The target is an acyl dehydratase from Bradyrhizobium yuanmingense.

Target sequence: MAGYIDLKDYAARKGQAVGTSRWFEIDQKRINEFAEVTEDRQFIHVDPEEAAKTPFRGTIAHGFLTLSMLLPMAVDALPGINGRIMSVNYGFDKIRFVTPVPSGSKIRAHFKLVDVTPRSPMEFLTRSEVSVEIQGIEKPALIAEWLGIAHFAEPMEI

Starting minibinder sequence: MDKELRKEYDELAKELAKEGAFQVLNDFYDIARYFIDNDDEESYQLMREAIAYTKSKLKEFLEAKKKQ

All structures and binding effects were predicted by computer, and none was measured.

## Round 1

Two changes were made to the binder: Glu8 to Gln and Phe22 to Asn. The predicted outcome was a large decline in binding. Neither residue, in the first and second helix respectively, had been in steady contact with the target, yet the variant could not be placed reliably. The contacts did not explain this, and the starting design remained the current lead.

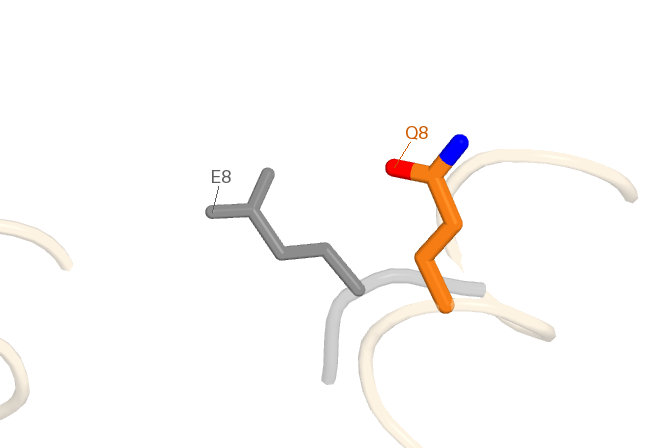
Glu8 to Gln on the earlier design's pose, with the old side chain gray and the new one orange; target residues, blue in close-ups, are too distant to appear. Dashes in these pictures mark polar contacts in a single prediction; the discussion ignores those that don't recur across predictions.

## Round 2

Versus the current lead, the variant with Asp27 to Glu and Asn38 to Asp was probably the weaker binder. The longer Glu27 still lay against the target's Phe43 but lost the hydrogen bond to its Gln42. In a binder loop, Asp38 turned a marginal contact with the target's Lys139 into a salt bridge, while the binder's Tyr34 traded target Val98 for Ile60. The new charge pair was evidently not enough, and both changes were dropped.

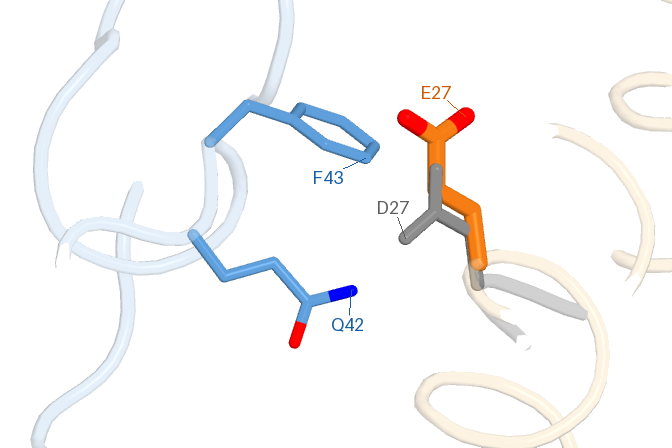
Asp27 to Glu, with target Gln42 and Phe43.

## Round 3

For the variant with Ile31 to Tyr and Tyr53 to Gln, the interface was predicted to bind far worse. Ile31 had nestled against the target's Thr54, Pro55 and Phe56. Tyr53, in the binder's third helix, had touched target Phe43, Lys53 and Thr54 and hydrogen-bonded to Glu50. No dependable binding mode remained, perhaps through crowding at 31, loss of the ring at 53, or both. The current lead stood.

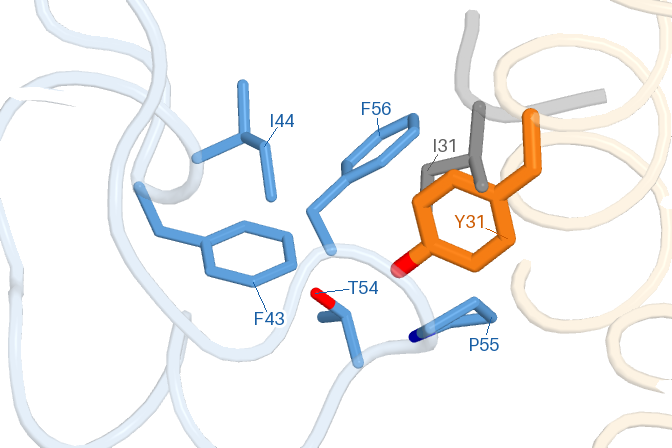
Ile31 to Tyr, with target Phe43, Ile44, Thr54, Pro55 and Phe56.

## Round 4

The binder next received Asn38 to Thr and Tyr53 to Glu. Predicted binding fell sharply, and the variant, whose position on the target was uncertain, was discarded. Asn38 had only grazed the target's Lys139, so position 53 was the likelier cause: glutamate would remove an aromatic surface and bring negative charge toward the target's Glu50.

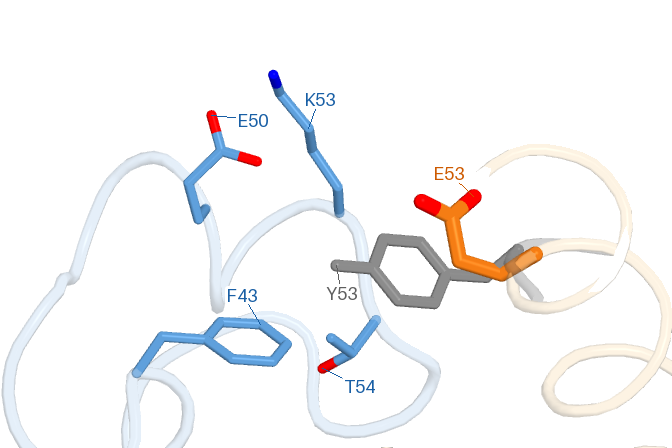
Tyr53 to Glu, with target Phe43, Glu50, Lys53 and Thr54.

## Round 5

Against the current lead, the variant with Asp27 to Glu and Asp30 to Gln was probably a much weaker binder. Both aspartates had hydrogen-bonded to the target's Gln42 from the second helix. Each replacement was one carbon longer and may have overshot that partner, although no reliable complex emerged to show it. Neither was kept.

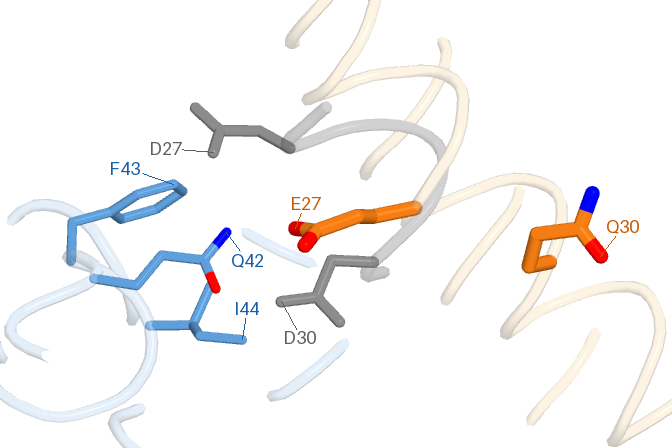
Asp27 to Glu and Asp30 to Gln on the earlier design's pose, with target Gln42, Phe43 and Ile44.

## Round 6

With Glu8 to Gln and Phe35 to Trp, the interface was predicted to bind better. Gln8 stayed away from the target, while Trp35 covered the same target residues as phenylalanine had, Pro55 and Phe56. Proline and aromatic rings stack well, so the broader indole plausibly made fuller use of this patch, though its effect was not isolated. Both changes entered the current lead.

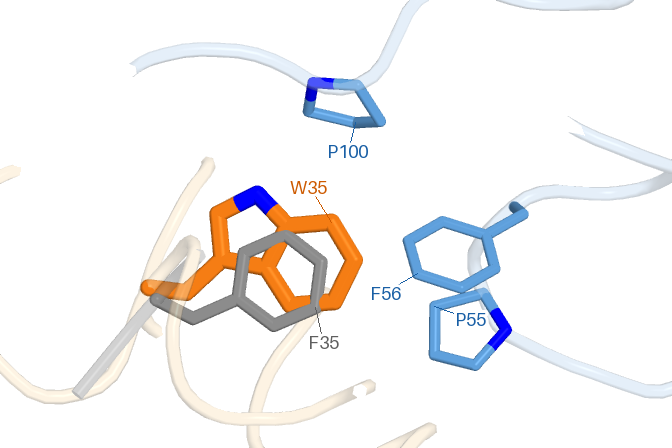
Phe35 to Trp, with target Pro55, Phe56 and Pro100.

## Round 7

Two changes were made to the new lead: Ile31 to Thr and Ala50 to Lys. The computed outcome was a steep decline, so neither was retained. Ile31 had been touching target Ile44, Thr54, Pro55 and Phe56, and the binder's Ala50 had sat against Pro55. The variant found no convincing placement. Threonine offered less nonpolar surface, and a long, charged lysine may have fitted poorly where a methyl group had sufficed.

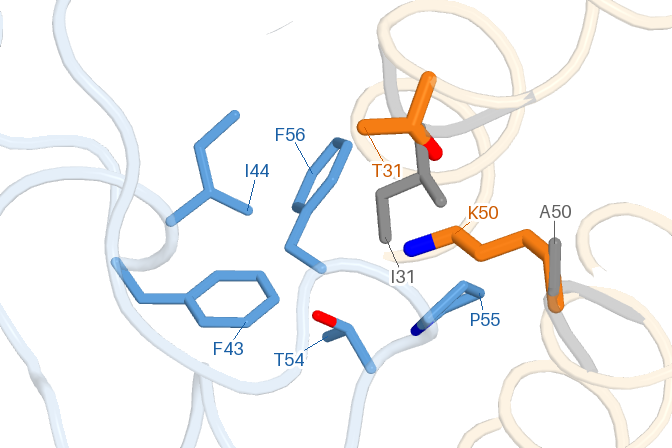
Ile31 to Thr and Ala50 to Lys on the earlier design's pose, with target Phe43, Ile44, Thr54, Pro55 and Phe56.

## Round 8

Versus the current lead, the variant with Tyr34 to Trp and Trp35 to Ile was probably the weaker binder. Trp34 kept tyrosine's contacts with target Phe56, Val98, Thr99 and Pro100 and added Ile60 and Phe97. Ile35, however, no longer reached Pro55 or Phe56. The hydrogen bonds to target Gln42 also disappeared, as did the contact between binder Ile31 and target Ile44. Wider coverage at one position apparently could not repay losses elsewhere, and the pair was rejected.

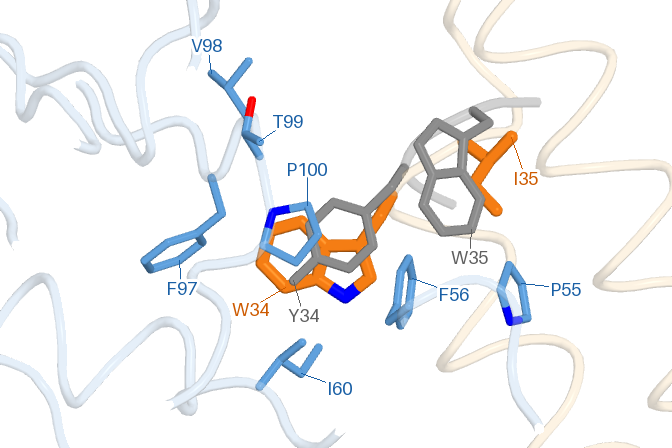
Tyr34 to Trp and Trp35 to Ile, with target Pro55, Phe56, Ile60 and Phe97 through Pro100.

## Round 9

For the variant with Tyr34 to Arg and Tyr53 to His, the modelled interface bound far worse. No trustworthy arrangement with the target remained, and the current lead was kept. Arginine would put a charge on the largely nonpolar surface around target Phe56 and Pro100. Histidine preserved a ring at 53, but was perhaps too short to reproduce tyrosine's hydrogen bond to target Glu50.

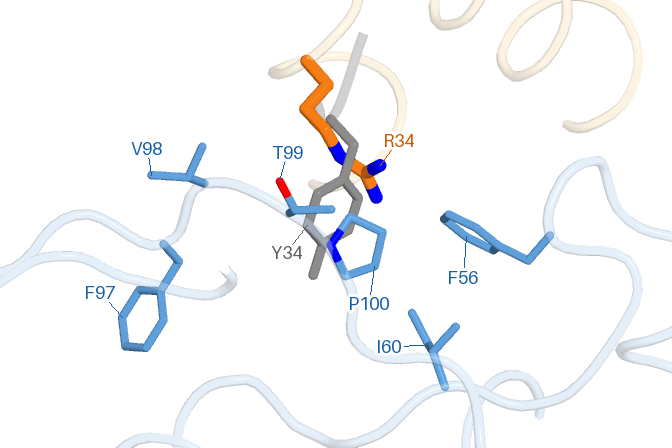
Tyr34 to Arg, with target Phe56, Ile60 and Phe97 through Pro100.

## Round 10

The same positions were changed again, Tyr34 to Gln and Tyr53 to Phe. The predicted result was a large decline, with no settled binding mode, and both were discarded. Phenylalanine lacked only the hydroxyl that had bonded to target Glu50, which might suggest that this bond mattered. Yet glutamine also removed the ring lying against target Phe56 and Pro100, so the loss could not be assigned to the hydroxyl.

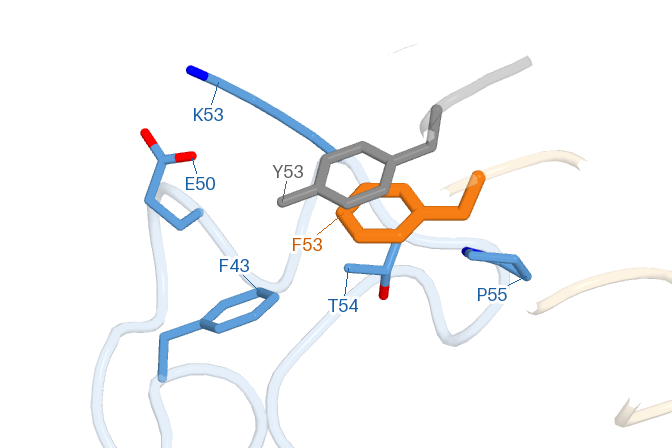
Tyr53 to Phe, with target Phe43, Glu50, Lys53, Thr54 and Pro55.

## Round 11

Compared with the current lead, the variant with Tyr34 to Ile and Asn38 to Glu was probably a far weaker binder. Glu38 could in principle have paired with the target's Lys139, but the complex was too uncertain to tell. Isoleucine, though hydrophobic, may have lacked the reach and flat face needed to span target Phe56 and Val98 through Pro100. Neither change went forward.

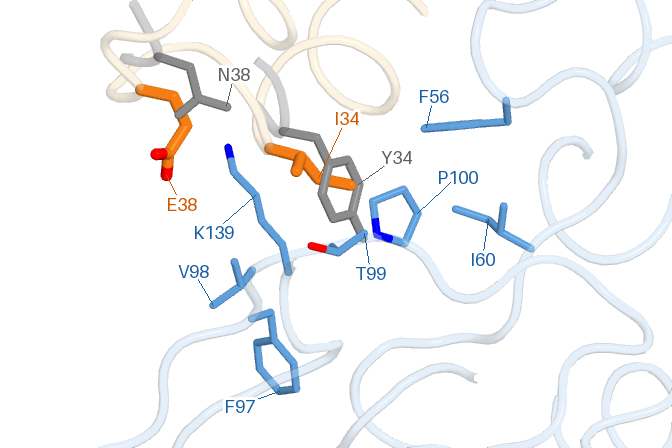
Tyr34 to Ile and Asn38 to Glu, with target Phe56, Ile60, Phe97 through Pro100, and Lys139.

## Round 12

With Asn38 to Pro and Leu46 to Phe, the interface was expected to bind far worse. Pro38, like asparagine, merely brushed the target's Lys139. In the third helix, Phe46 kept leucine's contact with target Pro55 and added Phe56, but the binder's Trp35 lost both, and its Ile31 lost target Ile44. The new ring may have displaced Trp35, or proline may have reshaped the nearby loop. The current lead was unchanged.

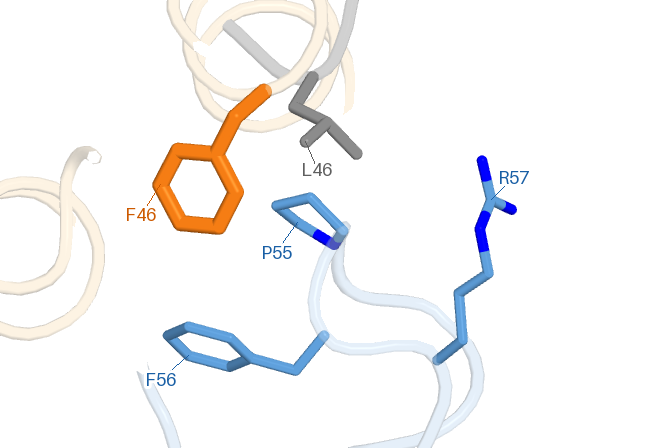
Leu46 to Phe, with target Pro55, Phe56 and Arg57.

## Round 13

Two changes were made in the binder's third helix: Tyr53 to Asp and Lys57 to Tyr. Computed binding dropped heavily, and the variant, which could not be positioned with confidence, was set aside. Both original residues had engaged the target's Glu50, tyrosine through a hydrogen bond and lysine through a salt bridge. The pair removed that positive charge and introduced a negative one, probably a poor match for the glutamate.

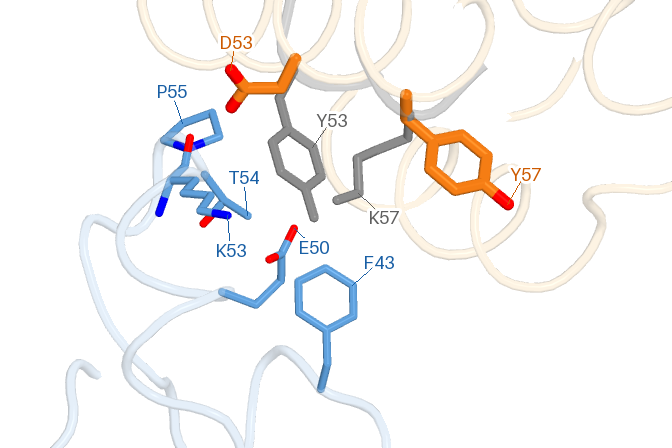
Tyr53 to Asp and Lys57 to Tyr on the earlier design's pose, with target Phe43, Glu50, Lys53, Thr54 and Pro55.

## Round 14

Versus the current lead, the variant with Tyr34 to Asn and Glu49 to Gln was probably much the weaker binder. Glu49 had rested against the target's Pro55 and formed a salt bridge with its Arg57, which neutral glutamine could not do. Small, polar asparagine was also unlikely to cover the surface Tyr34 had occupied. No credible complex was obtained, and neither change was adopted.

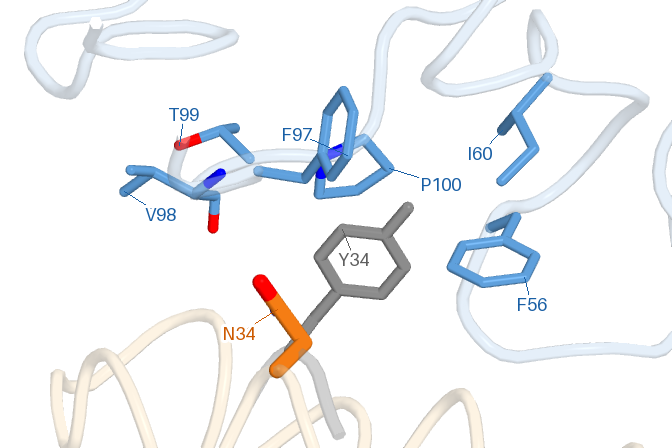
Tyr34 to Asn on the earlier design's pose, with target Phe56, Ile60 and Phe97 through Pro100.

## Round 15

For the variant with Asp30 to Asn and Tyr44 to Asn, the interface was predicted to bind better. Asn30 kept the hydrogen bond to target Gln42 with a neutral side chain of the same length, while binder position 44 had no lasting target contact before or after. Asp27 lost its own bond to Gln42, and Ile31 lost target Ile44, so the contacts did not account for the gain. Both changes joined the current lead.

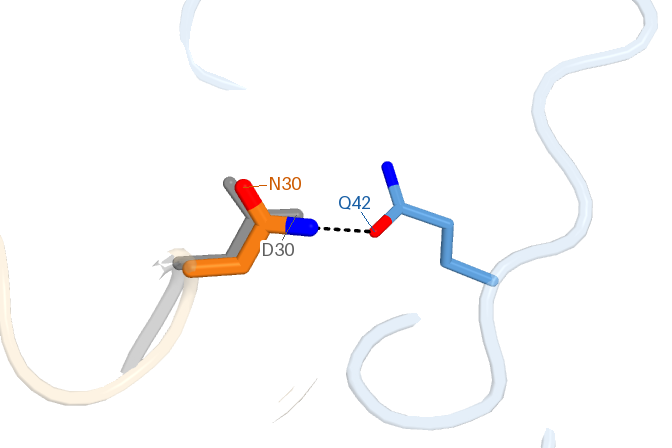
Asp30 to Asn, with target Gln42.

## Round 16

The binder then received Asp27 to Glu and Asn30 to Gln. The predicted outcome was a large decline. Glu27 still leaned against the target's Phe43, but Gln30 gave up the hydrogen bond to Gln42 and only skimmed that residue, Ile44 and Phe56. As in round 5, lengthening both side chains seemed to spoil a short-range fit, and the pair was dropped.

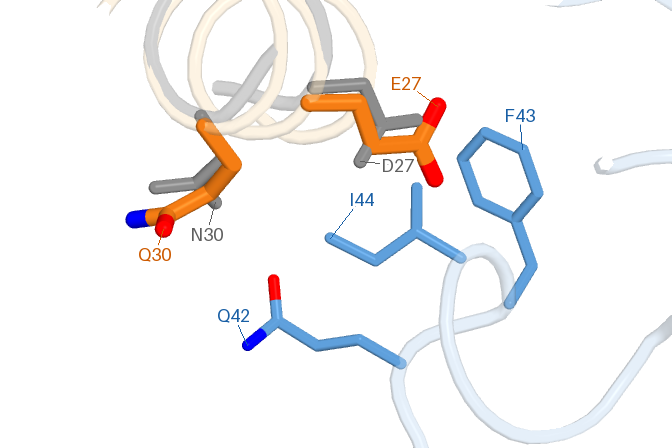
Asn30 to Gln and Asp27 to Glu, with target Gln42, Phe43 and Ile44.

## Round 17

Versus the current lead, the variant with Ala17 to Lys and Phe22 to Asn was probably the stronger binder. Neither position touched the target steadily before or after, so the contacts offered no explanation. Phe22 to Asn had accompanied a large predicted decline in round 1, which suggested that its effect depended on the surrounding sequence. Both changes were kept.

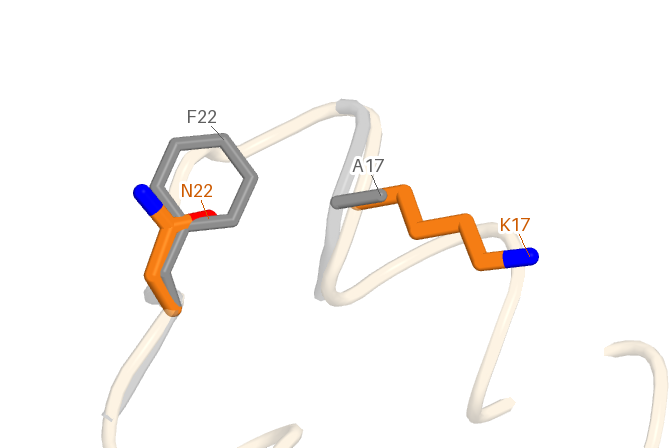
Ala17 to Lys and Phe22 to Asn, with no target residue near enough to be drawn.

## What the predictions favor

The round 17 design was the best overall, with a confidently modelled interface and far better predicted binding than the start. It carried Glu8 to Gln, Ala17 to Lys, Phe22 to Asn, Asp30 to Asn, Phe35 to Trp and Tyr44 to Asn.

Final sequence: MDKELRKQYDELAKELKKEGANQVLNDFYNIARYWIDNDDEESNQLMREAIAYTKSKLKEFLEAKKKQ

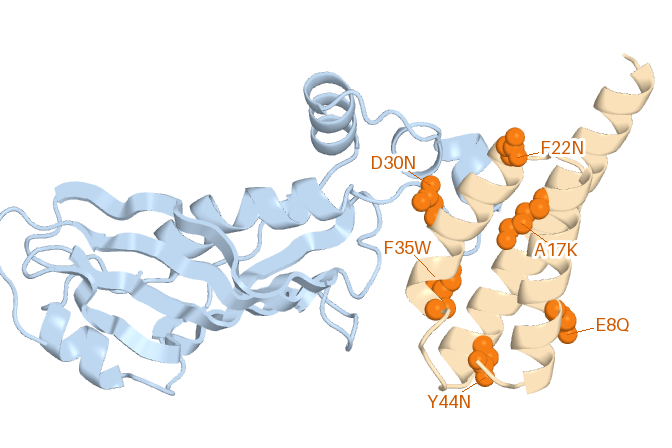
The final complex, with the target pale blue, the binder pale orange and side chains that differ from the start as orange spheres.

The predictions favored a nonpolar center around the target's Pro55 and Phe56: medium-sized Ile31, a large aromatic at 35, and compact Leu46 and Ala50. Two binder tyrosines flanked it. Tyr34 covered target Phe56, Ile60, Thr99 and Pro100, while Tyr53 lay against Phe43, Lys53 and Thr54 and hydrogen-bonded to Glu50. Every variant replacing either tyrosine was predicted to bind worse, although changes always came in pairs, so individual contributions remained inferences.

Around the edge, the models favored short polar side chains, with Asp27 against target Phe43 and Asn30 bonded to Gln42. They also retained complementary charges: binder Asp40 with target Lys139, binder Glu49 with target Arg57, and binder Lys57 with target Glu50.

The predictions argued against lengthening residues 27 and 30 together, giving up the rings at 34, 35 or 53, placing an acid at 53, or adding bulk or polarity at 31, 46 or 50. No variant altering Asn38 helped, and extra contacts were not favored when established ones were lost alongside them.